User: The target is the NIF system FeS cluster assembly NifU N-terminal domain-containing protein from Acidobacteriota.

Target sequence: MYSPQLLDHFQNPRNAGEVLNPDASVQIENPACGDILKLSIRISDDRIAEIRFLAKGCVPAMACASLLTELLLGRTVEDAHKLRREELVLKIGGLPEASVHASHLALDAWIALQKEFKT

Starting antibody Fv, numbered sequentially along each chain: VH: QVQLVQSGAEVKKPGSSVKVSCKASGGDFSRHSTHWVRQAPGQGLEWIGRIDPKRDTTNYNQKFKGRATITADKSTSTAYMELSSLRSEDTAVYYCARSDDWVADLFAYWGQGTLVTVSS VL: QIQLTQSPSSLSASVGDRVTITCSASSSVSNIYWYQQKPGKAPKAWIYYTNRLYSGVPSRFSGSGSGTDYTLTISSLQPEDFATYYCQQTSNHPWTFGGGTKVEIK

Co-folded model of the target and the binder:
């Protein structure tokens, strides 16, 4: 059963779309189910000024991506680096065992994105 | 408690230059860009440009390219905007602004404004 | 550059009225920021990330929109809301402001 928080993020996604002039963007696929997550970001004064996602796939993948962007927006790059998957799972209201990979996809996309703007 | 205090009003002749200062206190000057925005009498707001004092990089509105120079002195926590080749349409209140501590790109702190009058 | 067109340029309304101000961008932007300015004073941060109220802003204010079309709404106009409201985009340099909407109390 999906949590109310998960359903809210699925039904009312935050930060959907693409950043117009990104500092970095990535696309990650979940090989098990074919879910796709695209992230794009703009940094201003060492803070995340914009971050947006496009997702294709299951409800948990889209919800986790939505929450990820909400948690990251406005954080310093340094503080955003410290975001842990456990925080994402807690704030989405928990994930059924079959859906845990959605949190990994979101974090993997964030980790990959960081490599693109930190280089 | 971030405060931005600007230099006083100036009266200038066409063709001359003006340099407005913006001294920051109560914050970390080097971690935030300083932006310059002007407002002609009875008109709206116009972004001139910005300086990132940590990286010593600038961005300018193309309208002012070649005439505006934005600099910063980290040792005094002061930003400067110099506008050359002044014309009567440059008569405006010039503001410095800084982003919020928590919200990127939001101008949470503004100087009191500096009136620059260009007349012959 | 991205032009922001505000409508109306001015309006008069009574205390208690619902007021809506529009901001249209010439091309898609990620977010719109709003500033309130009273005569003789610097602008104040009002709404950020399209729909979030800055600290101290009364809950009668709201923001909405996406893409090119954005709004600021005052659900029940109060006398202290007399001001000019400016929208702003920061998605592309140069950063640009709308022309402003002057709100007058009847």
């Amino acid at each position: 059963m999906y949590s109310p928080q998960l359903l809210d993020h699925f039904q009312n996604p935050r930060n959907a779309g693409e950043v117009l002039n990104p500092d970095a963007s990535v696309q990650i696929e979940n090989p098990a189910c074919g879910d796709i997550l695209k992230l794009s970001i703009r940094i201003s004064d060492d803070r995340i000024a914009e971050i947006r996602f496009l997702a294709k796939g299951c409800v948990p993948a889209m919800a986790c991506a939505s929450l990820l962007t909400e948690l990251l927006l406005g954080r310093t790059v340094e503080d955003a680096h410290k975001l842990r998957r456990e925080e994402l799972v807690l704030k989405i209201g928990g994930l059924p065992e079959a859906s845990v990979h959605a949190s990994h996809l979101a974090l993997d996309a964030w980790i990959a994105l960081q490599k693109e703007f930190k280089t | 408690q971030v405060q931005l205090v600007q230099s006083g009003a100036e009266v200038k002749k066409p063709g001359s230059s003006v340099k407005v200062s913006c001294k920051a206190s109560g914050g970390d000057f080097s971690r935030h860009s300083t932006h310059w925005v002007r407002q002609a009498p009875g008109q709206g707001l116009e972004w001139i440009g910005r300086i990132d004092p940590k990286r010593d990089t600038t961005n300018y509105n193309q309208k002012f390219k070649g005439r505006a120079t934005i600099t910063a002195d980290k040792s005094t926590s002061t930003a400067y905007m110099e506008l050359s080749s002044l014309r009567s349409e440059d008569t405006a209140v010039y503001y410095c602004a800084r982003s919020d501590d928590w919200v990127a790109d939001l101008f949470a702190y503004w100087g009191q404004g500096t009136l620059v009058t260009v007349s012959s | 550059q991205i032009q922001l067109t505000q409508s109306p340029s001015s309006l008069s309304a009574s205390v208690g009225d619902r007021v809506t101000i529009t901001c249209s961008a010439s091309s898609s932007v990620s977010n719109i920021y709003w500033y309130q300015q009273k005569p003789g004073k610097a602008p104040k941060a009002w709404i950020y990330y399209t729909n979030r109220l800055y600290s101290g802003v009364p809950s009668r204010f709201s923001g909405s929109g996406s893409g090119t079309d954005y709004t600021l709404t005052i659900s029940s106009l109060q006398p202290e809301d007399f001001a000019t409201y400016y929208c702003q985009q920061t998605s592309n340099h140069p950063w640009t402001f709308g022309g402003g909407t002057k709100v007058e109390i009847k």

All structures and outcomes here are computed predictions, untested by experiment.

What do heavy S33P and light V29D do in the first round?

Advisor: Predicted binding is much weaker, so the starting design remains the running best. Heavy Ser33 hydrogen-bonds to target Asp45, including through backbone, while light Val29 has no steady contact. The variant cannot be placed reliably. Proline lacks both a hydroxyl and a backbone NH, a plausible cause, but either mutation could be responsible.

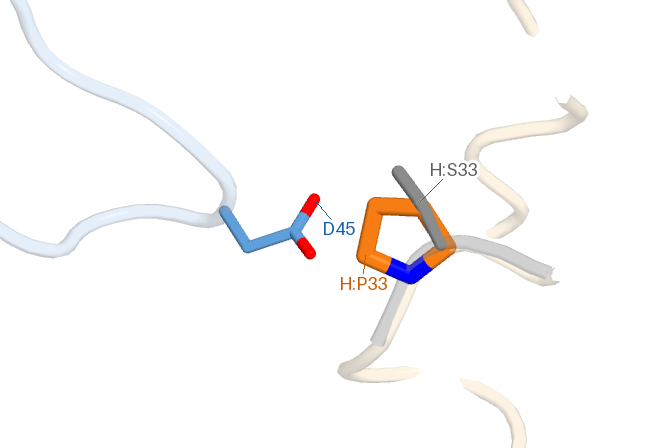
Heavy S33P is overlaid on the earlier pose near target Asp45, with the old side chain gray, the new orange and the target blue. Only one of the repeated predictions is pictured each time, with dashes for its possible hydrogen bonds; the text follows the consensus of the predictions, so the two can differ.

User: What about light S28W?

Advisor: Predicted affinity is essentially unchanged, and Ser28 stays. Both serine and tryptophan only graze target Leu20 from CDR-L1. Light Ser91 loses its hydrogen bond to target Glu50, apparently at little cost.

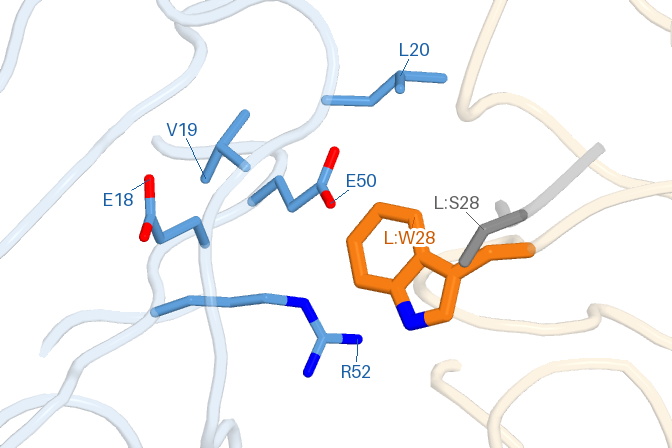
Light S28W is shown with target Leu20, Glu50 and Arg52.

User: And heavy A104W?

Advisor: This is expected to reduce affinity sharply and is dropped. In CDR-H3, Ala104 rests against target Ala49; with tryptophan, no dependable binding arrangement emerges. The space probably suits a methyl group but not a bulky ring.

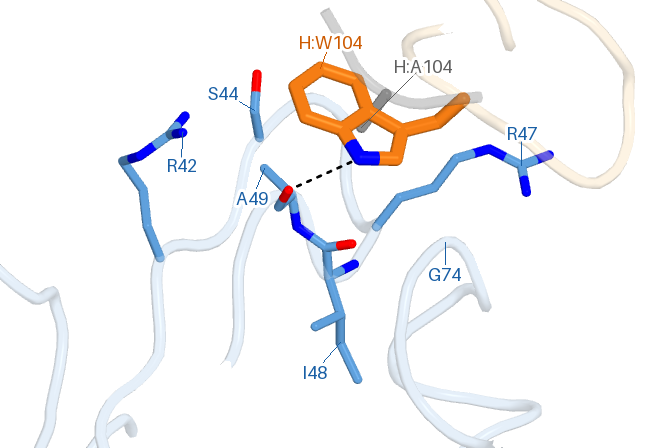
Heavy A104W appears among target Arg42, Ser44, Arg47 and Ala49.

User: How do heavy A108S and light N31F fare together?

Advisor: They bring a large predicted gain and become part of the running best. Light Asn31 only brushes target Arg52, whereas Phe31 lies against target Glu50, perhaps covering the nonpolar part of its side chain. Light Ser30 gives up its backbone hydrogen bond to Arg52. Heavy position 108 has no steady contact either way, which makes phenylalanine the likelier contributor, though the pair's effects are not separated.

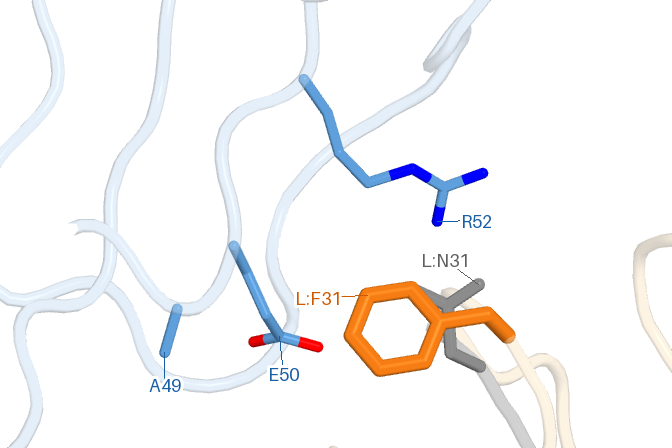
Light N31F is shown with target Ala49, Glu50 and Arg52.

User: What happens with heavy D105T?

Advisor: Predicted binding is far weaker, so Asp105 stays. This CDR-H3 residue forms a salt bridge with target Arg42 and a hydrogen bond with target Ser44. Neutral, shorter-reaching threonine cannot supply that bridge, which may explain why the variant's placement is uncertain.

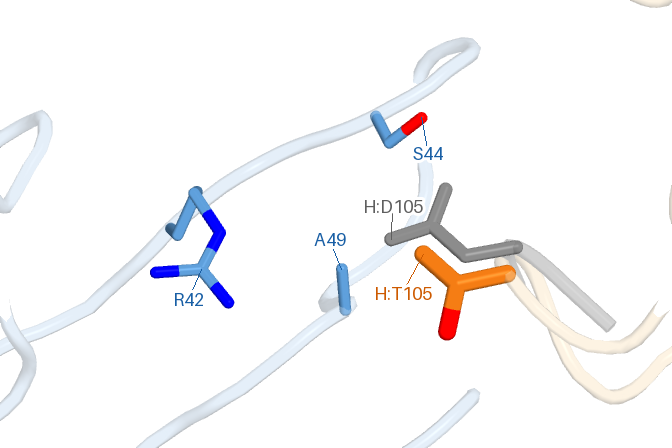
Heavy D105T appears with target Arg42, Ser44 and Ala49.

User: And light Y49G?

Advisor: It gives a large predicted loss and is discarded. Tyr49 in CDR-L2 leans on target Leu73. Glycine leaves no side chain to cover that hydrophobic residue, and no reliable complex is predicted.

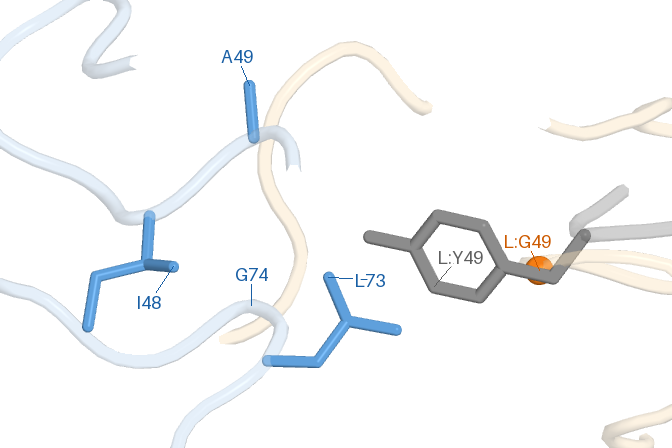
Light Y49G is shown near target Leu73 and Gly74.

User: What does a round with heavy R31F and heavy S33P give?

Advisor: Expected affinity falls steeply, and neither is kept. In CDR-H1, Arg31 only skims target Asp45, while Ser33 hydrogen-bonds to it. The variant has no well-defined position on the target. Proline is again a suspect, though still not isolated, and removing a positive charge near Asp45 could also matter.

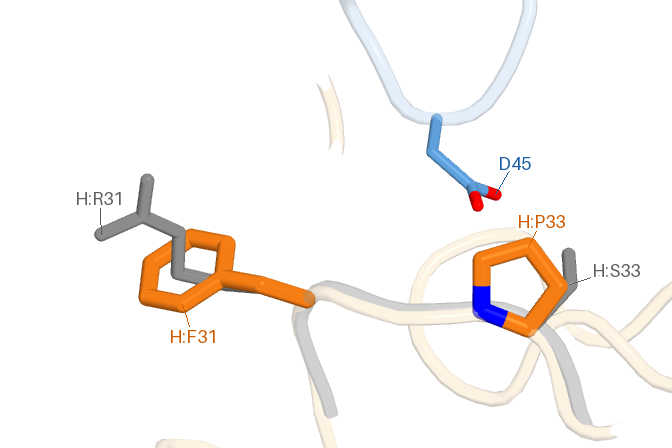
Heavy R31F and S33P are overlaid on the earlier pose beside target Asp45.

User: How about light Y49R?

Advisor: Predicted binding is much weaker, and tyrosine stays. Arginine still touches target Leu73, but light Asn92 loses its packing against target Leu20. Taken with the glycine result, this suggests that reaching Leu73 is not enough, and that an uncharged aromatic ring suits the spot.

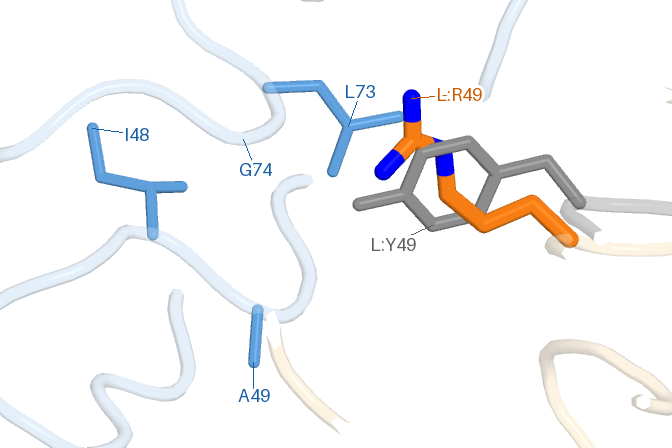
Light Y49R appears near target Leu73 and Gly74.

User: What does light T90I do?

Advisor: It is expected to reduce affinity greatly, leaving the running best unchanged. The backbone hydrogen bond from this CDR-L3 position to target Arg42 survives, so the local contact does not explain the result. Heavy Asp105 now sits near target Asp45, and repulsion between them may contribute.

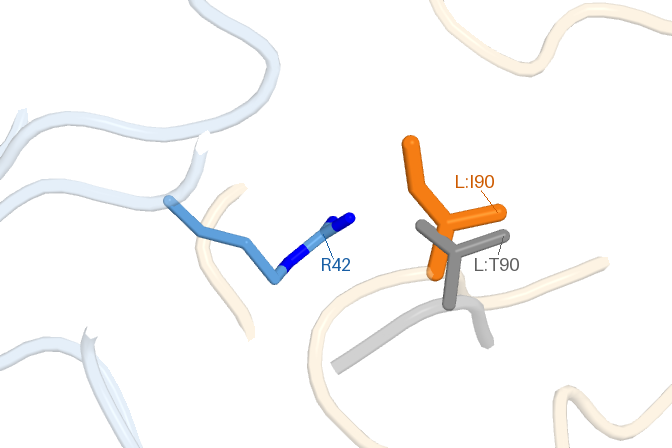
Light T90I is shown with target Arg42.

User: And light S30D with light F31V?

Advisor: The pair is set aside after a large predicted loss. Light Ser30 hydrogen-bonds to target Glu50 and nestles against it and target Arg52, while light Phe31 also covers Glu50. The variant's contacts cannot be modelled with confidence. Aspartate might repel Glu50, and valine offers less packing surface; either or both could matter.

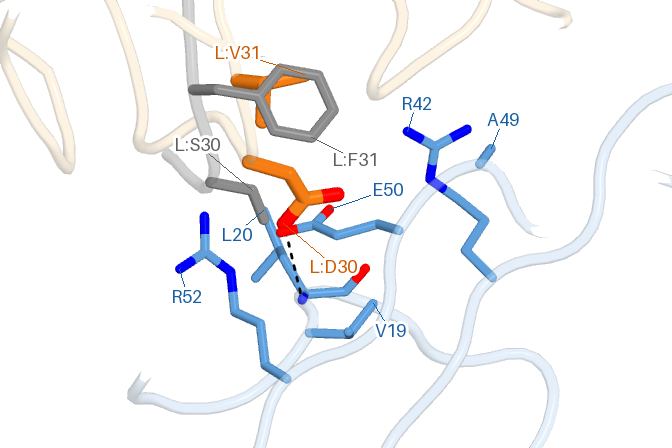
Light S30D and F31V appear with target Leu20, Glu50 and Arg52.

User: What comes of heavy W102S?

Advisor: Predicted binding is stronger, and the mutation joins the running best. Tryptophan and serine alike make only glancing contact with target Arg47 and Gly74, so the contacts do not account for the gain. The large ring appears dispensable at this CDR-H3 position.

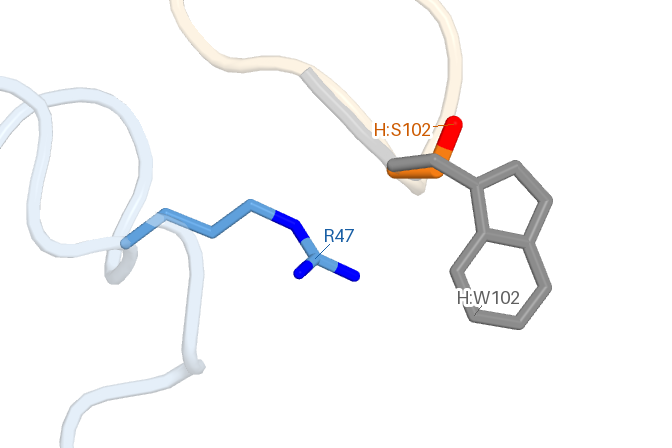
Heavy W102S is shown beside target Arg47.

User: How does heavy D105E fare?

Advisor: It is expected to reduce affinity, so aspartate stays. Glutamate keeps the salt bridge to target Arg42, but rests against target Ser44 and Ala49 without the Ser44 hydrogen bond. Light Ser30 also loses its packing with target Arg52, and light Ser91 its backbone hydrogen bond to target Asn21. Alongside the larger predicted loss with threonine, this suggests that both charge and length matter.

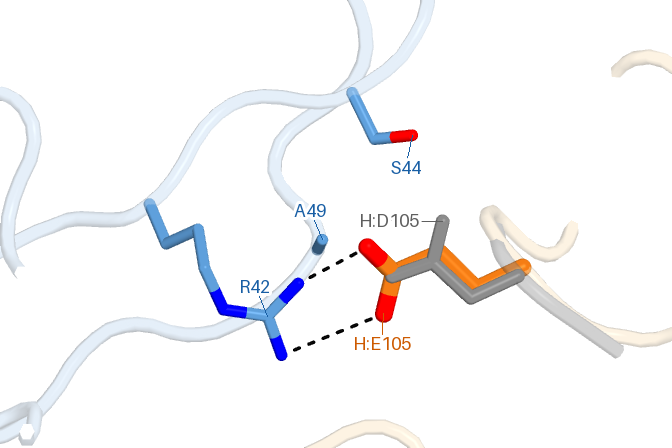
Heavy D105E appears with target Arg42, Ser44 and Ala49.

User: What about light S91R with light N92Q?

Advisor: Predicted binding is far weaker, and both are rejected. In CDR-L3, Ser91's backbone hydrogen bond and Asn92's hydrogen bond to target Asn21 disappear. Light Arg91 meets target Leu20 and forms a salt bridge with target Glu50, but approaches the like-charged target Arg52. Light Gln92 only brushes Leu20, where asparagine packs, and light Ser30 trades packing for a hydrogen bond to Arg52. The new bridge seemingly cannot offset the lost contacts and possible repulsion, though neither mutation is assessed alone.

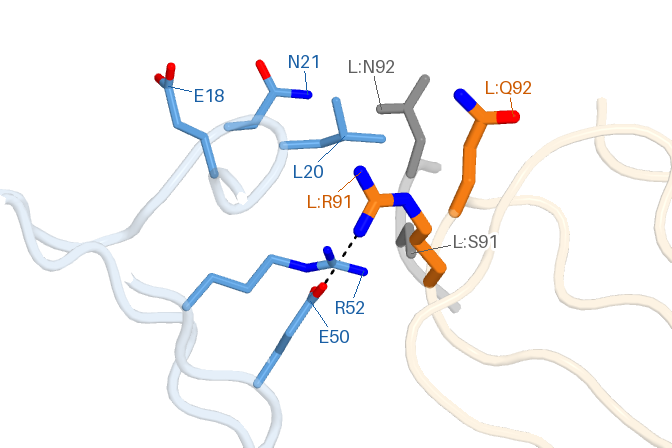
Light S91R and N92Q are shown with target Leu20, Asn21, Glu50 and Arg52.

User: And a round with heavy S99K and heavy D101Y?

Advisor: The predicted loss is large, and the running best stands. In CDR-H3, Ser99 scarcely reaches target Asp45, and Asp101 makes a backbone hydrogen bond to target Arg47. No convincing complex is predicted for the variant. The bulkier side chains may distort the loop, but their separate effects are unknown.

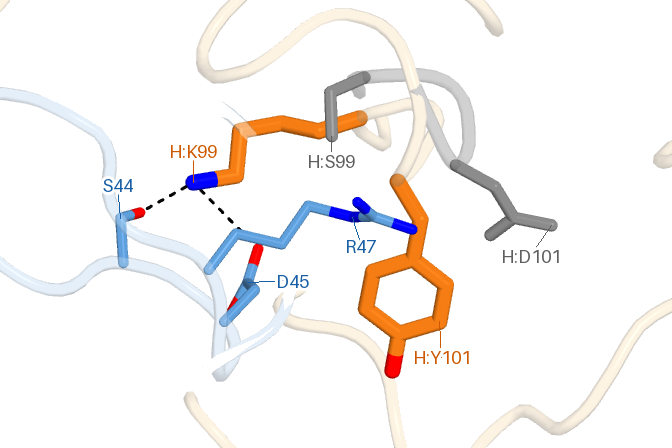
Heavy S99K and D101Y appear with target Ser44, Asp45 and Arg47.

User: Which design is best overall, and what does this target want?

Advisor: The best carries heavy W102S, heavy A108S and light N31F. Its predicted binding is much stronger than the starting design's, with a confidently modelled interface.

Final sequence: VH: QVQLVQSGAEVKKPGSSVKVSCKASGGDFSRHSTHWVRQAPGQGLEWIGRIDPKRDTTNYNQKFKGRATITADKSTSTAYMELSSLRSEDTAVYYCARSDDSVADLFSYWGQGTLVTVSS VL: QIQLTQSPSSLSASVGDRVTITCSASSSVSFIYWYQQKPGKAPKAWIYYTNRLYSGVPSRFSGSGSGTDYTLTISSLQPEDFATYYCQQTSNHPWTFGGGTKVEIK

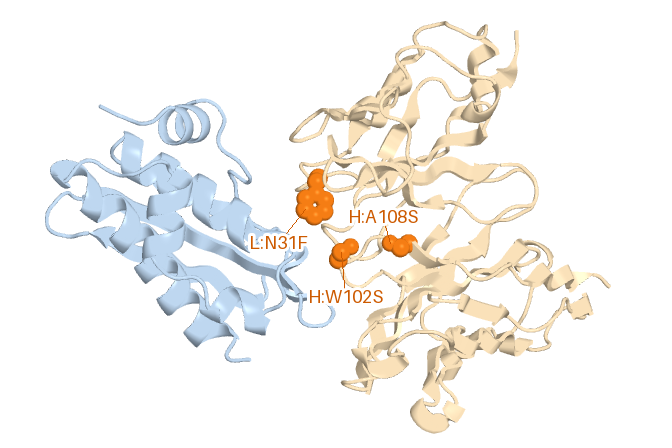
The whole final complex shows the target in pale blue, the binder in pale orange and the mutated side chains as orange spheres.

The predictions favor closely matched polar contacts. On the heavy chain, that means Ser33 hydrogen-bonding to target Asp45, a short acidic Asp105 meeting target Arg42 and Ser44, and Asp101 keeping its backbone bond to target Arg47. The positive heavy Lys54 and Arg55 pair with target Asp46, though neither is varied here. Small side chains are preferred to tryptophan at heavy 102 and 104.

On the light chain, they favor aromatic Tyr49 against target Leu73, and small, polar Ser30 with Phe31 against target Glu50, the phenylalanine accompanied by heavy Ser108. Light Thr90 keeps a backbone bond to target Arg42, and compact, polar Ser91 and Asn92 hold target Asn21. The predictions argue against bulk at heavy 104, neutralizing or lengthening heavy 105, removing the ring at light 49, and isoleucine at light 90. More tentatively, they disfavor proline at heavy 33 and new charges beside like charges on the target.